# Tuning a helical minibinder against a retrotransposon Pol protein

The target is a sequence from the retrovirus-related Pol polyprotein of transposon TNT 1-94, from the grasses (Poaceae), possibly a single domain of it.

Target: MKFDLPLLNYDMRFSLWQVKMRGILAQTHDYDEALDSFGKRKTEWTPEEIRKDQKALALIQLHLHNDILQECLKEKTAAELWLKLESICMSKDLTSKMQMKMKLFTLKMKEEDSVMSHIAEFKKIVADLVSMEVKYDDEDLGLLLLCSLPNSVCKFYVTPYF

Starting binder: SYLDRLFDKLIRLGDATRRLREIERRAANGEPVDLAEAERLRERIREVQAQLRDVIEEMRRARQ

Predicted starting complex, target first:
């Protein structure tokens, strides 16, 4: 392997790995053409396309951590493997986004926390969401921050308007 | 940004409130306290609360 792409695992950003893997396939004798089955049915593949598909499949498999590879051993074409990886890994990305969104929306300041410590946690959650390409307007973030505070801090600002 | 302004006002409010509560705790324990400092902190809290209300109102107007 001449490309610097880490093995796909469950903890990385699948979308970024996927873009880079597609790039590797494109640079390797247009193996990326196998990902959509060369735009035709498998029964219509030439011997050259059959060989290209087998090599594309192997190259993708070589970039999978064993935990993922063992879930994908039944797929016999590059296109089948690609769709299987999407099925497994995109649902995990969605779950991570949903969990982080819930963390933001349910955040409450603890009685033992300082305001500064609470704001630091709020900022960290927002930054994590931005890294997952989830962004909120400043006004929405301001409202979420105010709702996360104890009544002793925010009661005159939230209760009369909501 | 509105969010940065909220952060600033909330940090100031939390600090002033914490300092005032410490003075009140010491007074309840019979310790000598600076009553003039307590009153300055109450005034500062009222000022920051007014500024916080202004930021929130500006936010709401911008959403309409």

The site is mostly helical, with a hydrophobic surface that includes target residues M116, I119, F122, L141, L145 and L146. An acidic stretch, D137 to D140, lies toward one end, and the aromatic F156 and Y157 toward the other. The 64-residue binder lays two helices across it.

All structures and outcomes here are computed, so even the plausible ones are unmeasured predictions. Each variant is built on the best design so far, called the parent, and compared with it.

## 1. L6->E

Binder L6, in the first helix, rests against target G142. Does L6->E affect binding?

Result: It seems to: predicted binding weakens.

The variant has no reliable pose from which to read contacts. Glycine has no side chain, so leucine can lie close to the target's backbone here. Glutamate would probably bury a charge with nothing to balance it.

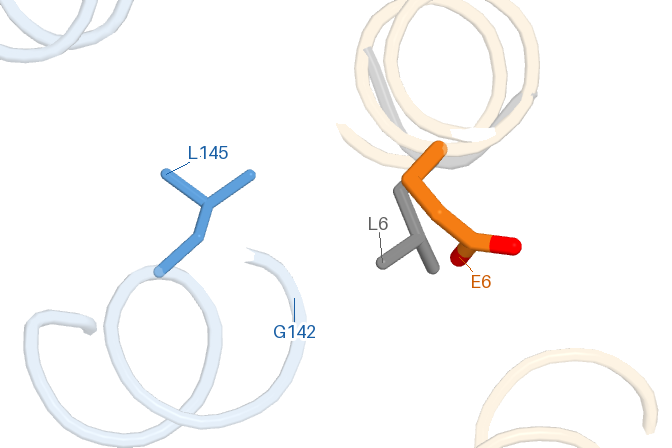
L6->E beside target G142 and L145, with the old side chain gray, the new one orange and the target's residues blue. Only one of the repeated predictions is pictured each time, with dashes for its possible hydrogen bonds; the text counts only contacts that most of the models share.

## 2. L3->F

Near the start of the first helix, binder L3 touches target L141. Does L3->F weaken or strengthen the association?

Result: It weakens it, according to the prediction.

The binder's placement becomes uncertain. Phenylalanine is still hydrophobic, so the likely problem is shape: a broad, rigid ring has few ways to fit beside L141.

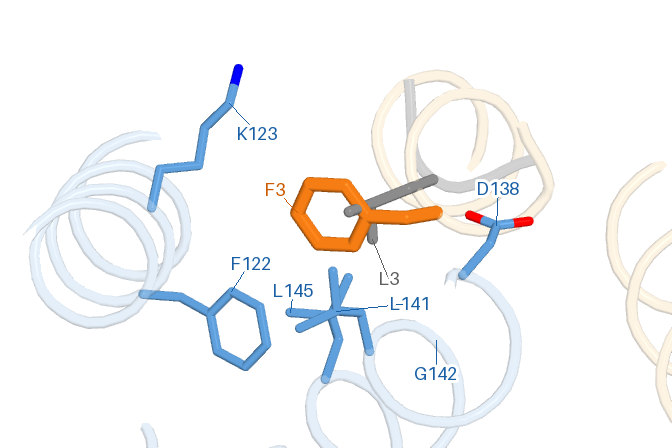
L3->F among target F122, D138, L141, G142 and L145.

## 3. L52->N

Binder L52, in the second helix, lies against target Y157. Does the L52->N variant bind more tightly or more loosely than the parent?

Result: More loosely, as modelled.

No convincing complex emerges. Asparagine is close to leucine in size, but its polar amide needs hydrogen-bond partners and is probably a poor substitute for hydrocarbon against the tyrosine ring.

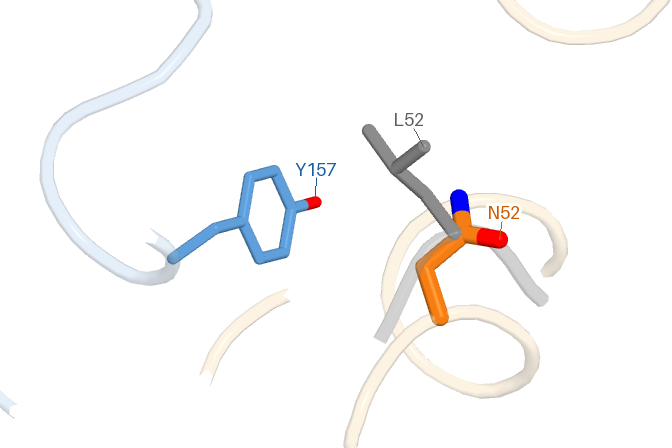
L52->N near target Y157, with the variant laid onto the parent's pose.

## 4. L3->R

Binder L3 contacts target L141, a few residues from the acidic stretch. What does L3->R do to predicted binding?

Result: Decline.

Arginine might have paired with a nearby acid, but no dependable pose supports that. More likely, its charged tip is unwelcome in the hydrophobic surroundings of L141.

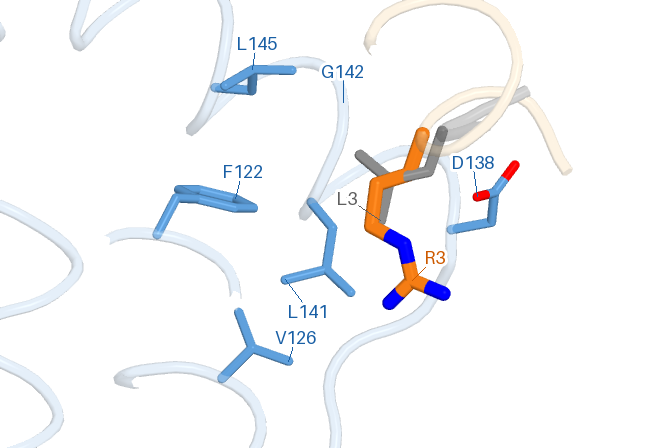
L3->R among target F122, V126, D138, L141, G142 and L145.

## 5. E57->I

Binder E57, in the second helix, makes no lasting contact with the target. Where does E57->I stand relative to the parent?

Result: Level with it in predicted binding.

I57 finds no steady partner either. Elsewhere, binder L10 picks up target L146 while binder M59 loses target L143. Extra hydrophobicity seems to add little where there is nothing to pack against, and the starting design remains the parent.

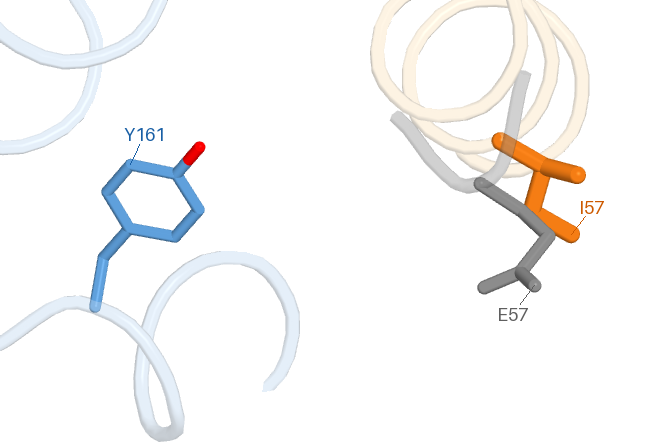
L->I is not involved here: the close-up shows E57->I near target Y161.

## 6. L6->P

Binder L6 covers target G142 from within the first helix. Does L6->P affect binding?

Result: It seems to: predicted binding weakens sharply.

The complex cannot be modelled with confidence. Proline lacks the backbone NH that a helix uses for hydrogen bonding, so it probably distorts this helix as well as removing leucine's packing.

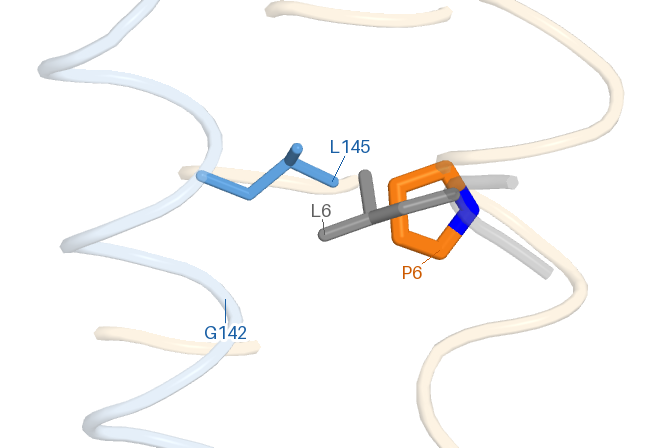
L6->P beside target G142 and L145.

## 7. L13->V

Binder L13, farther along the first helix, only grazes target V153. Does L13->V weaken or strengthen the association?

Result: It is predicted to do neither.

The shorter valine has no consistent target contact, while binder R63 gains one with target L143. In this parent, L13 apparently has little to lose. The change is not kept.

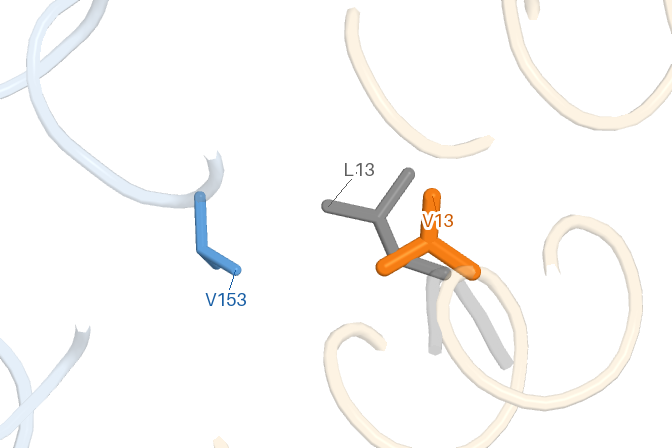
L13->V near target V153.

## 8. F7->Y

Binder F7, in the first helix, nestles among target I119, F122, K123 and L145. Does the F7->Y variant bind more tightly or more loosely than the parent?

Result: Neither; it is expected to bind about as well.

Y7 keeps the same neighbors, and binder L3 adds a contact with target D138. The shared ring probably does the work, with the hydroxyl tolerated but unrewarded. F7 stays.

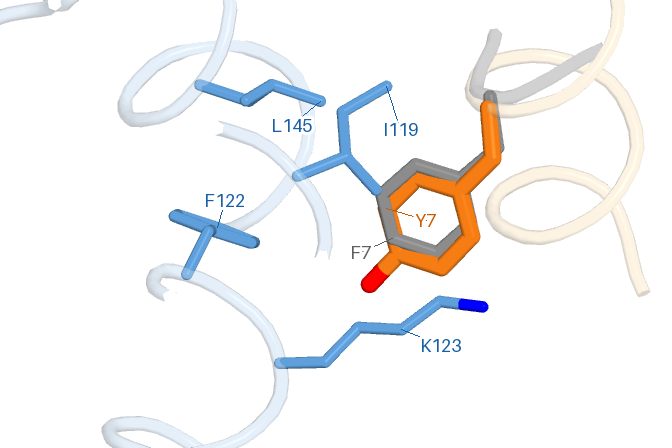
F7->Y among target I119, F122, K123 and L145.

## 9. Y2->I + L6->R

Binder Y2 touches target E139, and binder L6 sits over target G142. What does Y2->I + L6->R do to predicted binding?

Result: Decline.

The pose is too uncertain to interpret. A long, charged arginine crowded against G142 would fit the earlier losses at position 6, but this variant alone cannot separate the two changes.

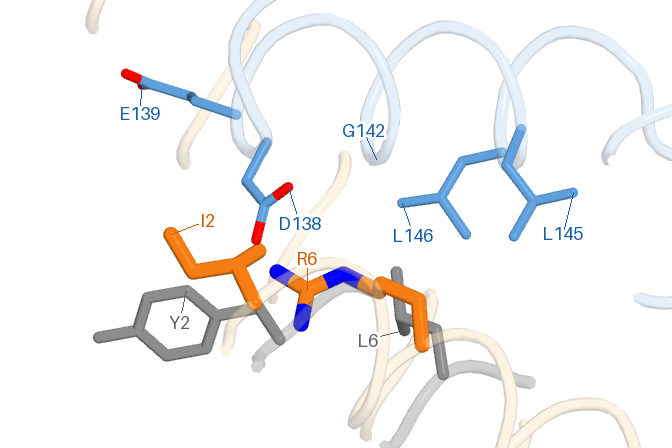
Y2->I + L6->R near target D138, E139, G142, L145 and L146.

## 10. L52->I + R53->K

In the second helix, binder L52 presses on target Y157, which binder R53 only brushes. Where does L52->I + R53->K stand relative to the parent?

Result: Ahead of it in predicted binding, so this becomes the new parent.

I52 keeps the Y157 contact, and K53 has no steady partner. In the binder's first helix, L3 gains target D138, L10 gains target L146, and R21 forms a hydrogen bond to target S152. Binder M59 lets go of target G142 and L143.

These scattered shifts suggest that the binder settles a little differently on the site. Isoleucine preserves the hydrophobic character that asparagine removed, but neither change is tested alone, so the credit belongs to the pair.

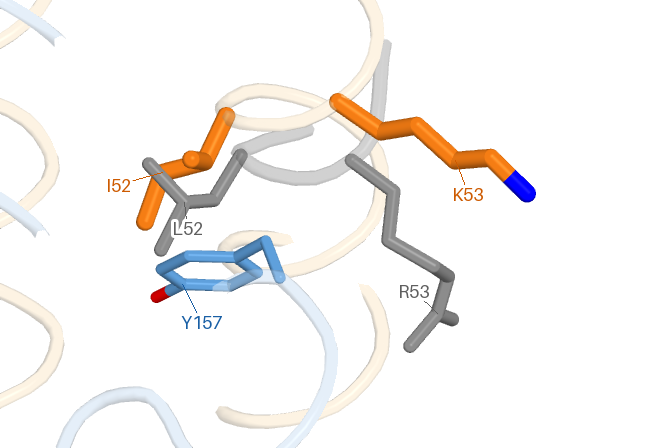
L52->I + R53->K near target Y157.

## 11. L6->V + R63->Y

Binder L6 lies on target G142. At the end of the second helix, binder R63 forms salt bridges with target D137, E139 and D140. Does L6->V + R63->Y affect binding?

Result: It seems to: predicted binding weakens greatly.

No trustworthy pose remains, and either change could be responsible. Valine is shorter than leucine and less comfortable in a helix, while tyrosine has no positive charge to offer the acidic cluster.

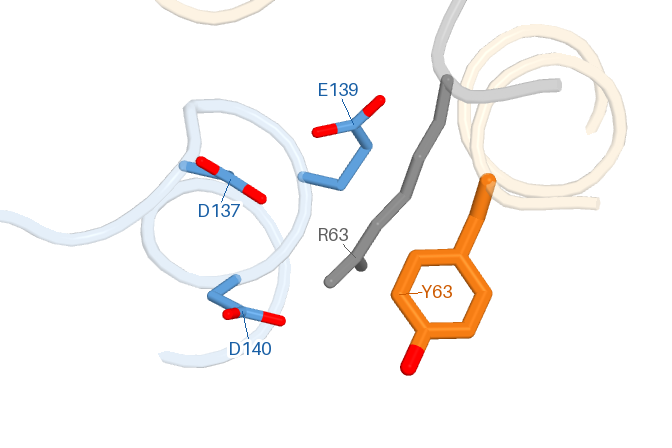
R63->Y near target D137, E139 and D140.

## 12. E22->D

Binder E22, in the first helix, has no regular partner on the target. Does E22->D weaken or strengthen the association?

Result: Neither, by the prediction.

D22 also stays clear of the target. Shortening a side chain away from the interface while keeping its charge probably gives the target little to notice. The parent is unchanged.

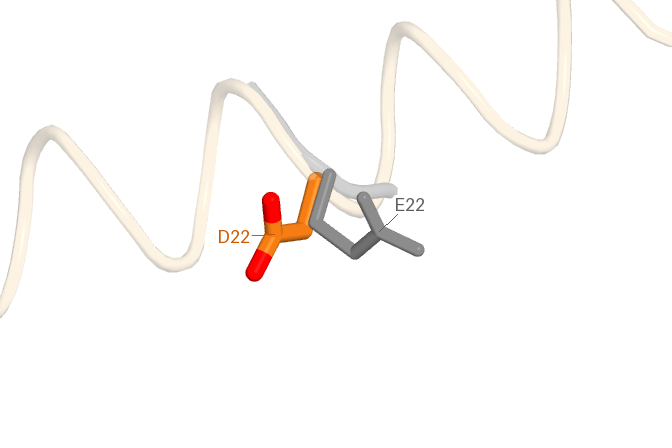
E22->D, with no target residue close enough to be drawn.

## 13. L3->M

In the current parent, binder L3 touches target D138 and L141. Does the L3->M variant bind more tightly or more loosely?

Result: More tightly, as modelled, and M3 is carried forward.

Methionine keeps both contacts and extends to target F122 and G142. In the second helix, binder I56 gains target G142 and binder R60 gains target E139.

Methionine is unbranched, flexible and uncharged. That may let it thread into a space that suits neither phenylalanine's stiff ring nor arginine's charge, although those two were tried on an earlier parent.

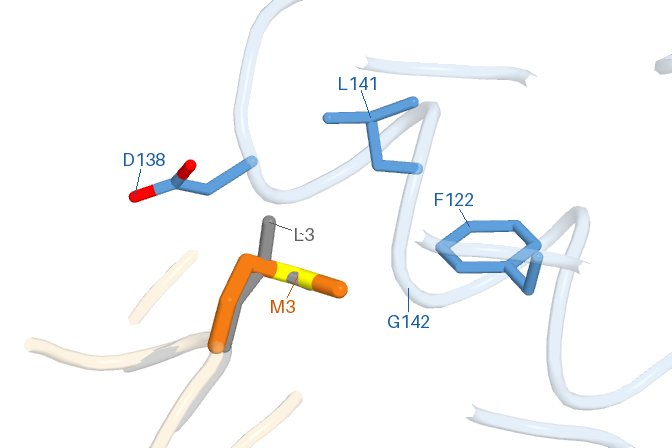
L3->M among target F122, D138, L141 and G142.

## 14. Q49->V

Binder Q49, in the second helix, leans on target F156. What does Q49->V do to predicted binding?

Result: Improvement.

V49 touches both F156 and Y157. Its surroundings engage too: binder L13 reaches Y157, and binder T17 and I45 both meet F156. Replacing a polar amide with a compact hydrophobic group seems to let both helices close around the target's aromatic pair. This variant becomes the parent.

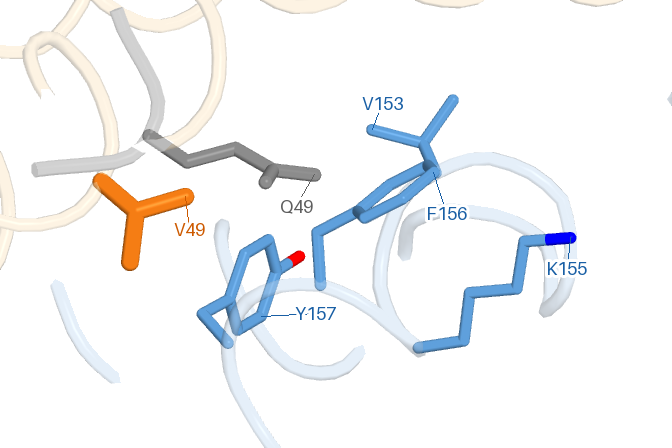
Q49->V near target V153, K155, F156 and Y157.

## 15. L13->M + R21->I

Binder L13 now contacts target V153 and Y157, while binder R21 lies against target S152 and hydrogen-bonds to it. Where does L13->M + R21->I stand relative to the parent?

Result: Far behind it in predicted binding.

M13 keeps Y157 but loses V153. I21 cannot make the side-chain hydrogen bond and scarcely reaches S152, and binder V49 comes away from target F156.

This whole end of the interface appears to loosen, though the blame cannot be divided between the changes. The earlier tolerance for valine at position 13 is a weak guide, since L13 was hardly engaged then.

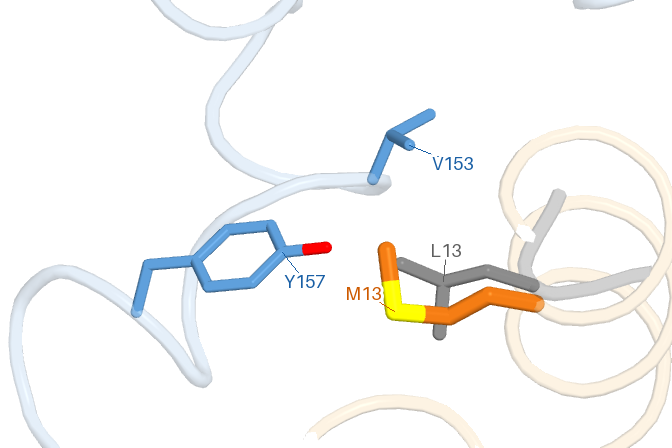
L13->M near target V153 and Y157.

## 16. Y2->I

Binder Y2, at the tip of the first helix, now has only a glancing contact with target D138. Does Y2->I affect binding?

Result: It doesn't appear to; predicted binding is about the same.

I2 packs against D138, but binder M3 loses target G142 and binder L10 loses target L149. The change is not kept. Its neutrality suggests that L6->R caused the decline in variant 9, although the parents differ.

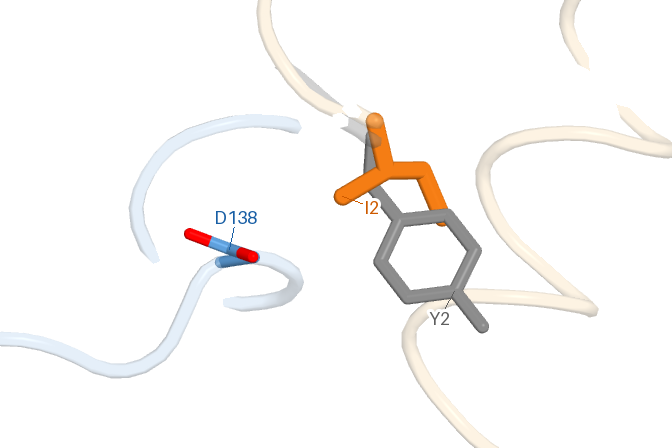
Y2->I beside target D138.

## The final design

The best design is variant 14, which carries L3->M + Q49->V + L52->I + R53->K. Its modelled interface is confident, and it is predicted to bind far better than the starting design.

Final binder: SYMDRLFDKLIRLGDATRRLREIERRAANGEPVDLAEAERLRERIREVVAQIKDVIEEMRRARQ

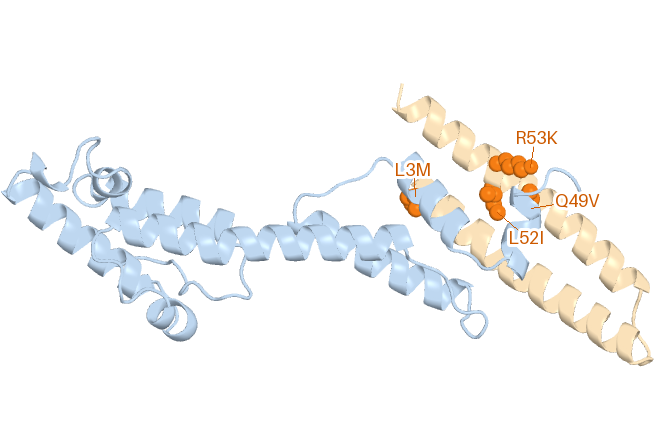
The final complex, with the target pale blue, the binder pale orange and the side chains that differ from the start as orange spheres.

## What this target wants

The predictions favor a hydrophobic face on the binder's first helix. Position 3 does best with flexible methionine, reaching target F122 and L141. Position 6 favors leucine over target G142, as every variant that replaces it fares worse. Position 7 accepts either phenylalanine or tyrosine against target I119, F122, K123 and L145. Binder L10 and I11 extend this face, though neither is varied.

Around target F156 and Y157, the predictions favor compact hydrophobic side chains, especially valine at binder position 49, supported by L13, T17 and I45. Nearby, binder I52, which arrives together with K53, ends up against target L146, as does I56.

Polar contacts flank this core: binder R21 hydrogen-bonds to target S152, and binder R63 pairs with target D137, E139 and D140. Both arginines look worth keeping, though each is replaced only alongside another change.

The predictions argue against charge at binder positions 3 and 6, phenylalanine at 3, proline at 6 and asparagine at 52. The changes tried at peripheral positions 2, 22 and 57 make little predicted difference on their own.